A binder for the WGR domain-containing protein from Chromatiaceae has to cover a surface where positive charge and nonpolar side chains lie close together. The site is a beta sheet with neighboring loops and helices, and its many arginines surround methionine, valine and aromatic residues. Pairing with backbone, burying nonpolar surface and accommodating charge all fall to one 73-residue minibinder. All structures and outcomes described here come from computational prediction rather than measurement, and real binding may differ.

Target sequence: MGQRWINPEKARYYRVVLEQDLFGVWNLIACWGGLHSRRGGMRVTALASLDAGVAALDGIAKRRRQRGYVPMLPPPDPSAW

Starting binder sequence: EELPYLSEDQQFRLATRFYRLMKRNYGVPEGTILRFDVGGDSDEEAYEEDEPDPNATYIDVNLSEEQAEAILQ

This is the structural model for those sequences.
Amino acid sequence: MGQRWINPEKARYYRVVLEQDLFGVWNLIACWGGLHSRRGGMRVTALASLDAGVAALDGIAKRRRQRGYVPMLPPPDPSAW
Amino acid sequence: EELPYLSEDQQFRLATRFYRLMKRNYGVPEGTILRFDVGGDSDEEAYEEDEPDPNATYIDVNLSEEQAEAILQ
């Protein structure tokens, strides 16, 4: 389960994925960087539940829109990572 | 044949693999930010985060292109 955004003016991407780890804990995996760059960042945040993760995605989507990111088409494959 | 720039998917796979290794090495705080750089890119804005966390721990990973390719295989 994941979402992608691109800021074409700044040539940046932002990508988030919800995934269960080996211990059954849901994690929000955020990754960002430049479209023309070999440099970027990643952060993994443990979540209390899948529902908490869905709420976090909604908040992220709002913030991405506020910062000028355009949502990409829905992922064709949930495991496209 | 070389991949001088990593695709978005390659960056995600590289970072995820390193992040998992870091968590196994004890003492990586929850919410640690991994900053990765392959081949000495000068684009500092690529590290930018929307909400800075004053309590976050940052770990910088600098890889040669050869090292990155080996990890992605």

In the starting design, the binder's first helix lies across the target sheet, its first strand pairs with the target backbone from Arg38 to Met42, and a long acidic loop reaches toward target Arg63, Arg64 and Arg67. Every mutation is in the binder, and each variant is compared with the running best, initially this design.

The model indicates that changing glutamate 45 to arginine and tyrosine 47 to phenylalanine leaves the interface about as strong as before. Both lie in the acidic loop. Position 45 loses its backbone hydrogen bond to target Arg12, while Phe47 still rests against target Arg39 and Gly40 but lacks the hydrogen bonds to Trp32 and Arg39. These polar contacts appear dispensable, although a new backbone bond between binder Leu6 and target Ser37 may compensate. Neither mutation is kept.

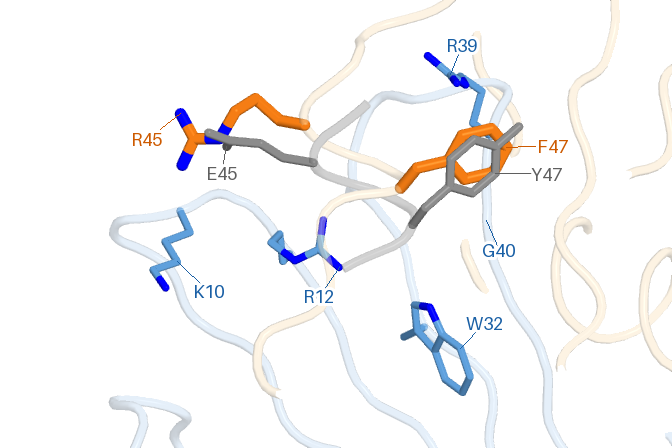
Glutamate 45 to arginine and tyrosine 47 to phenylalanine, with old side chains in gray, new ones in orange, and target Arg12, Trp32, Arg39 and Gly40 in blue. In every panel, a dashed line is a polar contact in that particular model; a bond that most other predictions lack is treated as absent in the text.

With leucine 34 to isoleucine, the modelled complex seems more tightly bound. This strand residue keeps its backbone hydrogen bond to target Met42 and now also packs against it, while binder Tyr19 gains contact with target Trp81. A beta-branched nonpolar side chain generally suits a strand, and here it may also fit the methionine more closely. This variant becomes the running best.

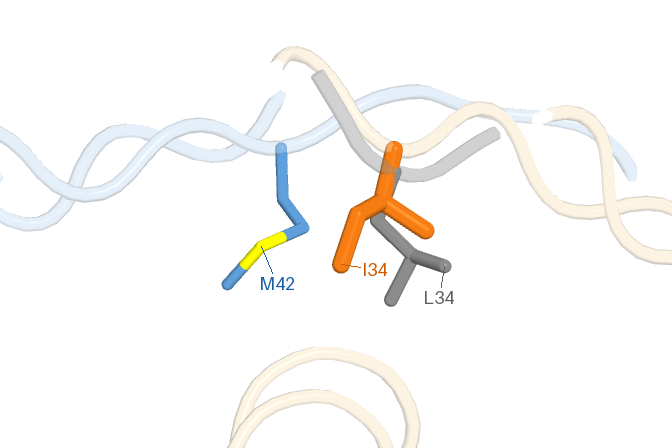
Leucine 34 to isoleucine, beside target Met42.

The variant with glutamate 8 to tryptophan and valine 38 to glutamine is predicted to bind worse. On the helix, Trp8 spreads over target Arg4, Tyr13, Leu35 and Met72 but gives up the salt bridge to Arg4. On the strand, Gln38 keeps the backbone pairing with target Arg38. The added bulk may not repay the lost charge pair, though either mutation could be responsible, and both are dropped.

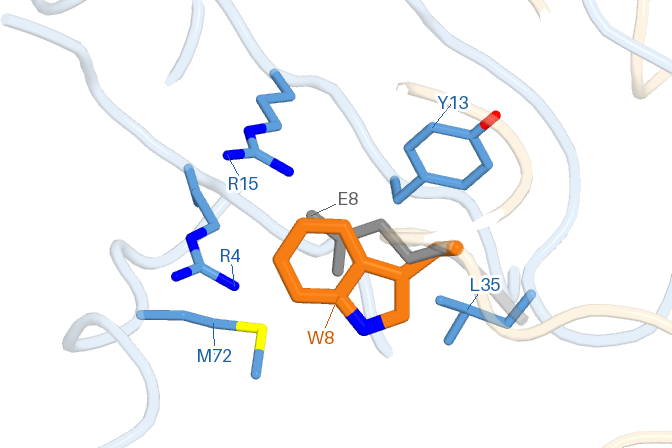
Glutamate 8 to tryptophan, among target Arg4, Tyr13, Arg15, Leu35 and Met72.

Upon mutation of isoleucine 33 to leucine and glutamate 45 to serine, the complex is expected to form about as readily. Leucine covers target Trp32 and Arg43 from the strand, as its isomer does. In the loop, Ser45 loses the backbone bond to target Arg12 and only grazes Arg39, again suggesting that position 45 contributes little. The running best is unchanged.

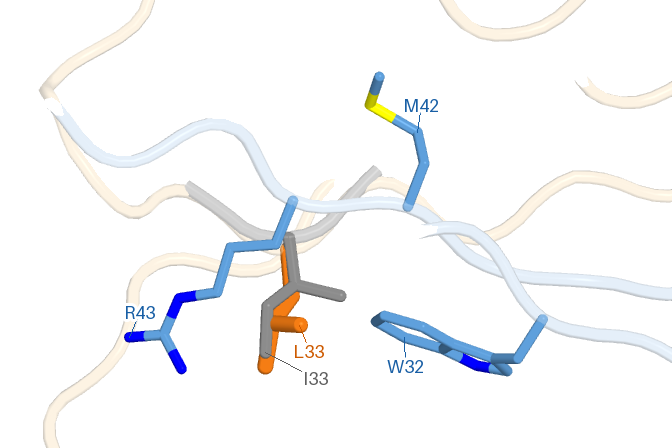
Isoleucine 33 to leucine, near target Trp32, Met42 and Arg43.

In terms of predicted binding, the variant with glutamine 11 to arginine and glutamate 30 to glutamine is impaired. On the helix, Gln11 hydrogen bonds to target Tyr13 and to the backbone of Gly34 and Ser37. Arginine keeps the backbone bonds and adds contact with target Leu35, but loses the bond to Tyr13. Loop residue Gln30 still bonds to the backbone of target Ala46, without the former packing against Thr45 and Ala46. This variant cannot separate the two effects and is set aside.

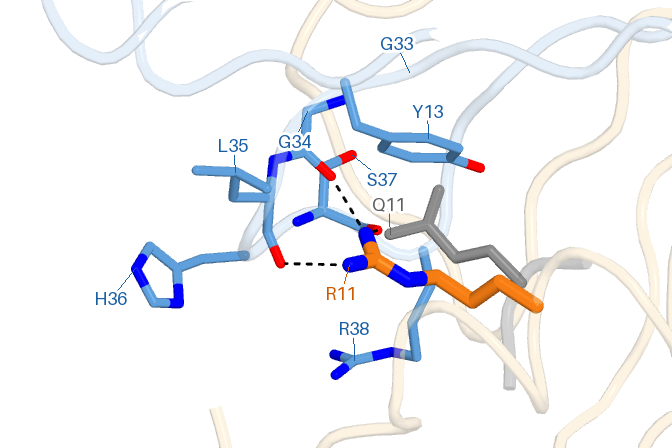
Glutamine 11 to arginine, with target Tyr13 and the segment from Gly33 to Arg38.

In the variant with glutamine 11 to arginine alone, the computed interaction is weakened. The hydrogen bond to target Tyr13 again disappears, as does the packing of binder Thr16 and Tyr19 against target Trp81. The arginine is thus unfavorable by itself, perhaps because a long cation fits poorly where a neutral amide bridges tyrosine and backbone. Gln11 stays.

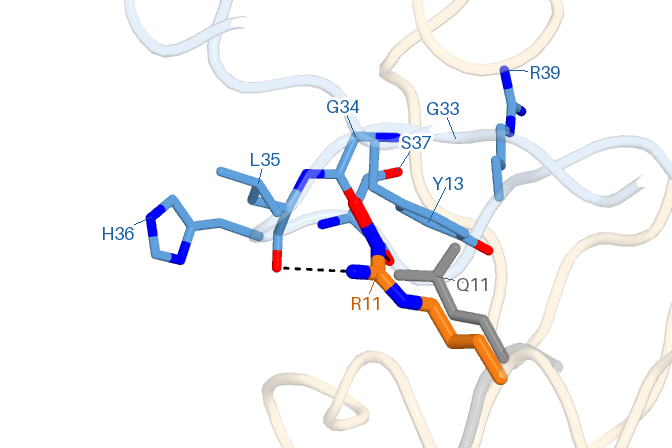
Glutamine 11 to arginine, near target Tyr13, Gly34, Leu35, Ser37 and Arg39.

According to the model, changing phenylalanine 12 to glutamate and glutamate 49 to tyrosine greatly weakens the interface. Phe12 projects from the helix onto target Arg15, Val17, Ile29 and Cys31. Glutamate forms a salt bridge with that arginine but leaves the valine and isoleucine. In the loop, Tyr49 lies against target Tyr14 and Trp32 and forfeits a salt bridge to Arg43. Placing a carboxylate on a largely nonpolar patch is the likelier cause, although it is not tested alone. Both mutations are discarded.

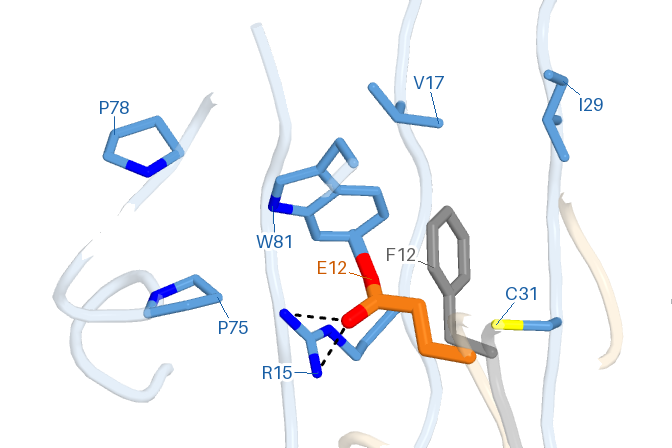
Phenylalanine 12 to glutamate, among target Arg15, Val17, Ile29, Cys31 and Trp81.

With glutamate 8 to phenylalanine and arginine 35 to asparagine, the predicted complex seems more loosely bound. Phe8 contacts target Arg4, Tyr13 and Arg15 without a salt bridge, whereas strand position 35 only skims target Gly40 and Gly41 in either form. Both variants with an aromatic residue at position 8 thus fare worse, suggesting a preference for the acid, though each carries a second mutation. The running best stands.

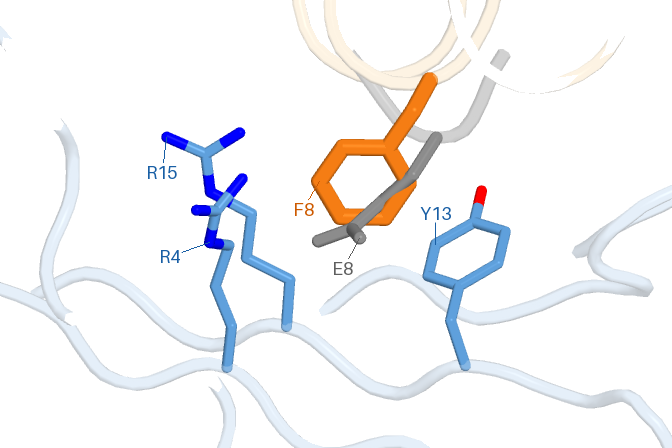
Glutamate 8 to phenylalanine, beside target Arg4, Tyr13 and Arg15.

For tyrosine 47 to phenylalanine together with glutamate 48 to lysine, the prediction is about the same binding. Phe47 retains packing against target Arg39 while losing its hydrogen bonds and the contact with Gly40. Glu48 is only marginally in contact with target Lys10, Arg12 and Trp32, and lysine has no lasting partner, which may explain why the charge reversal is tolerated. Neither mutation is carried forward.

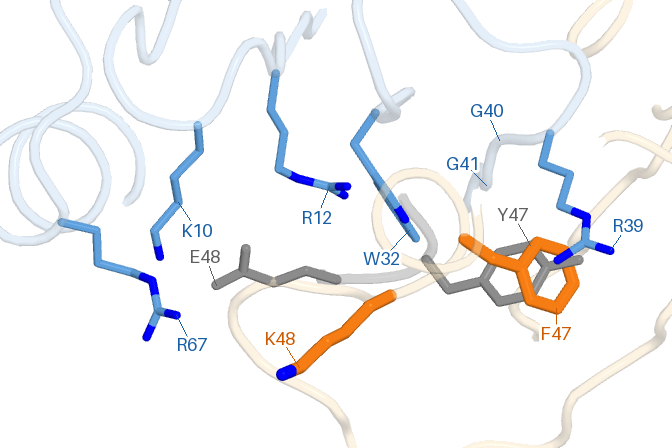
Tyrosine 47 to phenylalanine and glutamate 48 to lysine, near target Lys10, Arg12, Trp32 and Arg39.

On changing isoleucine 34 to glycine and aspartate 43 to methionine, the complex is predicted to form less readily. Gly34 preserves the backbone bond to target Met42 but has no side chain to pack there, and its flexibility may loosen the strand. Loop position 43 loses only glancing contacts with target Ser37 and Arg39, so the glycine is the more plausible cause. The variant is not retained.

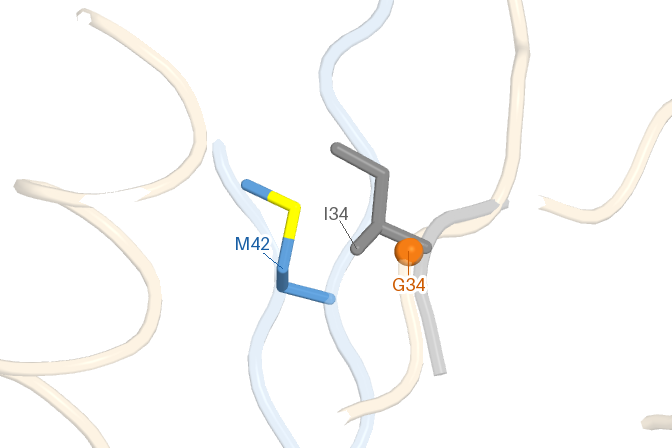
Isoleucine 34 to glycine, beside target Met42.

As for computed binding, the serine 42 to aspartate variant is essentially unchanged. Either residue at this loop position merely brushes target Arg39, and the new carboxylate forms no salt bridge with it. Extra negative charge without a close partner apparently offers little, and serine remains.

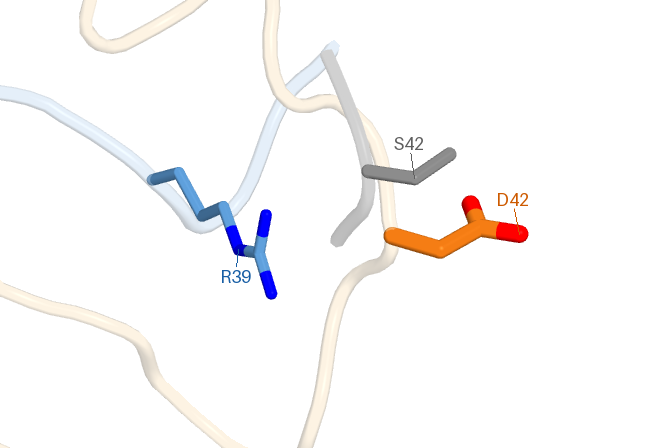
Serine 42 to aspartate, near target Arg39.

In the arginine 17 to methionine variant, the modelled interaction is weakened. Neither side chain at this helix position touches the target consistently, so direct contacts do not explain the result. Binder Tyr19 loses its packing against target Trp81, which could reflect an indirect effect on the helix. Arginine is retained.

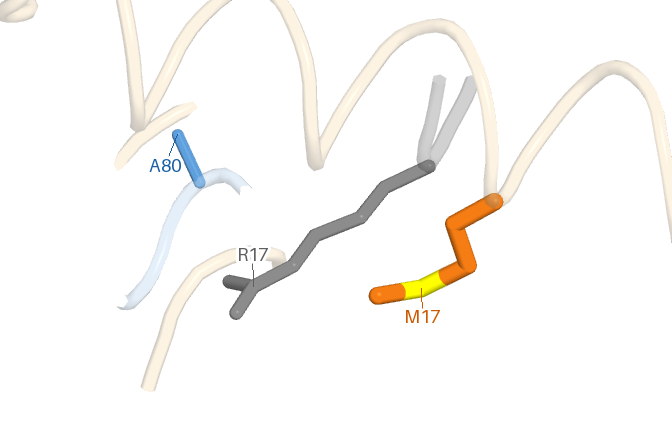
Arginine 17 to methionine, with target Ala80.

The model finds that aspartate 43 to threonine and aspartate 50 to methionine together leave the interface about as strong. Thr43 has no stable target contact. Farther along the loop, Met50 trades a salt bridge with target Arg64 for packing against Tyr14 and Trp32 and a backbone hydrogen bond to that arginine. Nonpolar contact may offset the lost ion pair. The running best does not change.

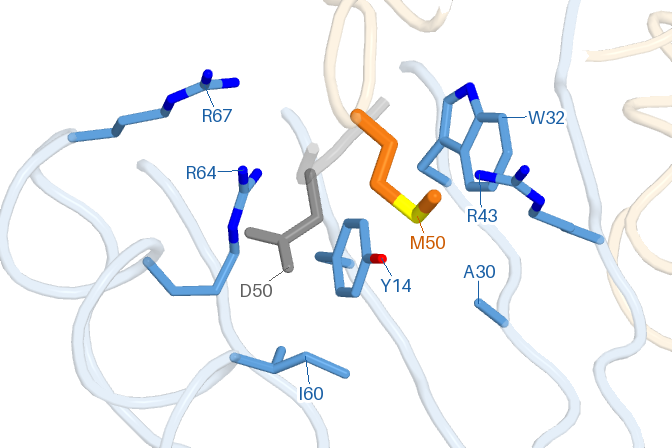
Aspartate 50 to methionine, among target Tyr14, Trp32, Arg64 and Arg67.

With serine 42 to aspartate and aspartate 50 to proline, the computed complex seems about as tightly bound. Asp42 again stays at the fringe of target Arg39. Pro50, like methionine, gives up the salt bridge to target Arg64 and settles against Tyr14 and Trp32, suggesting that this position has comparable polar and nonpolar options. Neither mutation is adopted.

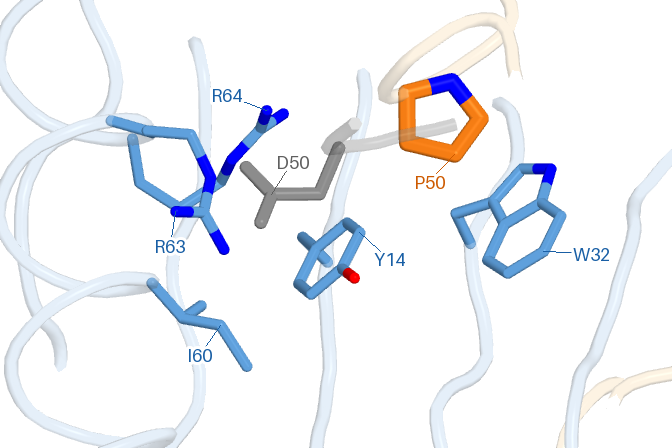
Aspartate 50 to proline, near target Tyr14, Trp32, Ile60, Arg63 and Arg64.

The variant combining glycine 31 to asparagine with isoleucine 34 to leucine is predicted to bind better. In the loop before the strand, Asn31 hydrogen bonds to target Arg43 through its side chain, where glycine uses its backbone. Leu34 keeps both the backbone bond and the packing at target Met42, and binder Phe36 joins it there, although binder Glu30 releases target Thr45 and Ala46. Because isoleucine outperforms leucine in the starting background, the gain may come from Asn31 or from the combination, but no variant isolates it. Both mutations enter the running best.

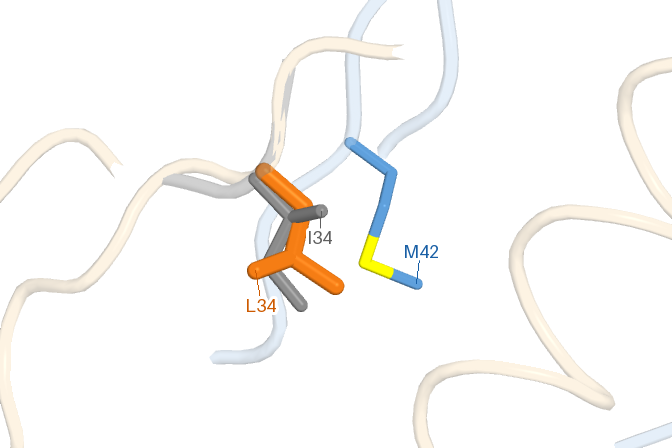
Isoleucine 34 to leucine, beside target Met42.

Upon mutation of aspartate 9 to glutamine and aspartate 41 to glutamate, the complex is expected to form more readily. On the helix, Gln9 replaces a salt bridge to target Arg15 with a hydrogen bond and also reaches the backbone of target Ala80. Loop position 41 scarcely meets target Arg38 before or after, while binder Pro4 gains packing against that arginine. The longer amide may help by linking two parts of the target, though the credit belongs to the pair. This variant becomes the running best.

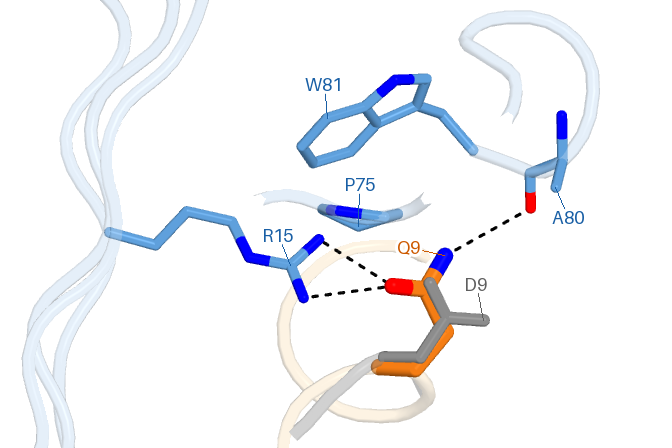
Aspartate 9 to glutamine, near target Arg15, Pro75, Ala80 and Trp81.

In predicted binding, the variant with leucine 34 to threonine and glutamate 48 to methionine is severely impaired. Thr34 still bonds to and packs against target Met42, while Met48 keeps a backbone bond to target Arg12 but loses the salt bridge that glutamate makes in this background. A smaller, polar side chain may cover the methionine poorly, and the lost ion pair may add to the cost, but these modest contact changes do not fully explain so large a drop. Both mutations are rejected.

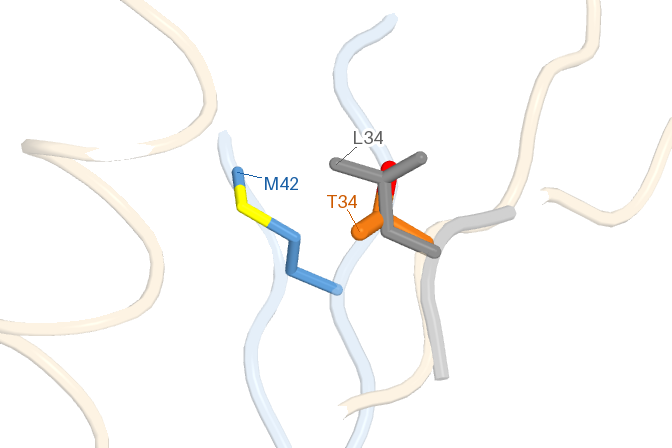
Leucine 34 to threonine, beside target Met42.

The best design overall differs from the start by aspartate 9 to glutamine, glycine 31 to asparagine and aspartate 41 to glutamate, with position 34 back at leucine. It is predicted to bind far better than the starting design, and its interface is modelled with confidence.

Final binder sequence: EELPYLSEQQQFRLATRFYRLMKRNYGVPENTILRFDVGGESDEEAYEEDEPDPNATYIDVNLSEEQAEAILQ

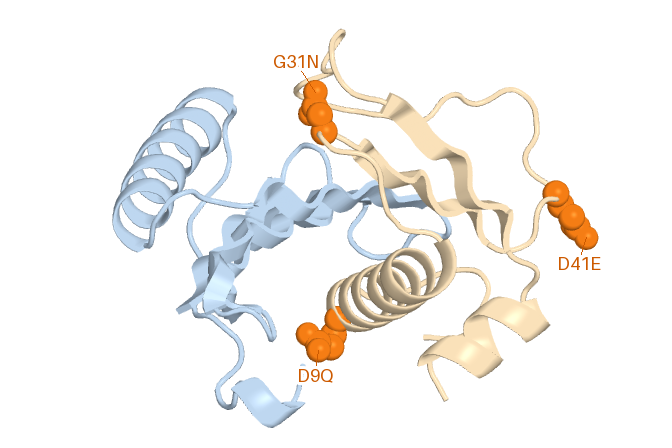
The whole final complex, with the target in pale blue, the binder in pale orange and the side chains that differ from the start as orange spheres.

The predictions favor a binder that holds this target with both a helix and a paired strand. On the helix, they favor an acid at position 8 for target Arg4 and Arg15, glutamine at 11 for target Tyr13 and the nearby backbone, and phenylalanine at 12 over target Val17 and Cys31. On the strand, positions 34, 36 and 38 supply the backbone pairing, with leucine or isoleucine at 34 against target Met42 and either one at 33 against target Trp32 and Arg43. The preferred design also has amides at 9 and 31, directed at target Arg15 and Arg43 respectively, although each is supported only as part of a pair of mutations.

The acidic loop complements the target's basic residues but tolerates substitution at positions 42, 43, 45, 47 and 50, whereas Glu48 may matter once it pairs with target Arg12. The predictions disfavor arginine at binder position 11 and methionine at 17, each tested alone. From paired mutations, they also argue against aromatic residues at 8 and glycine at 34, and most strongly against glutamate at 12 or threonine at 34, where a polar group replaces nonpolar cover on the target sheet.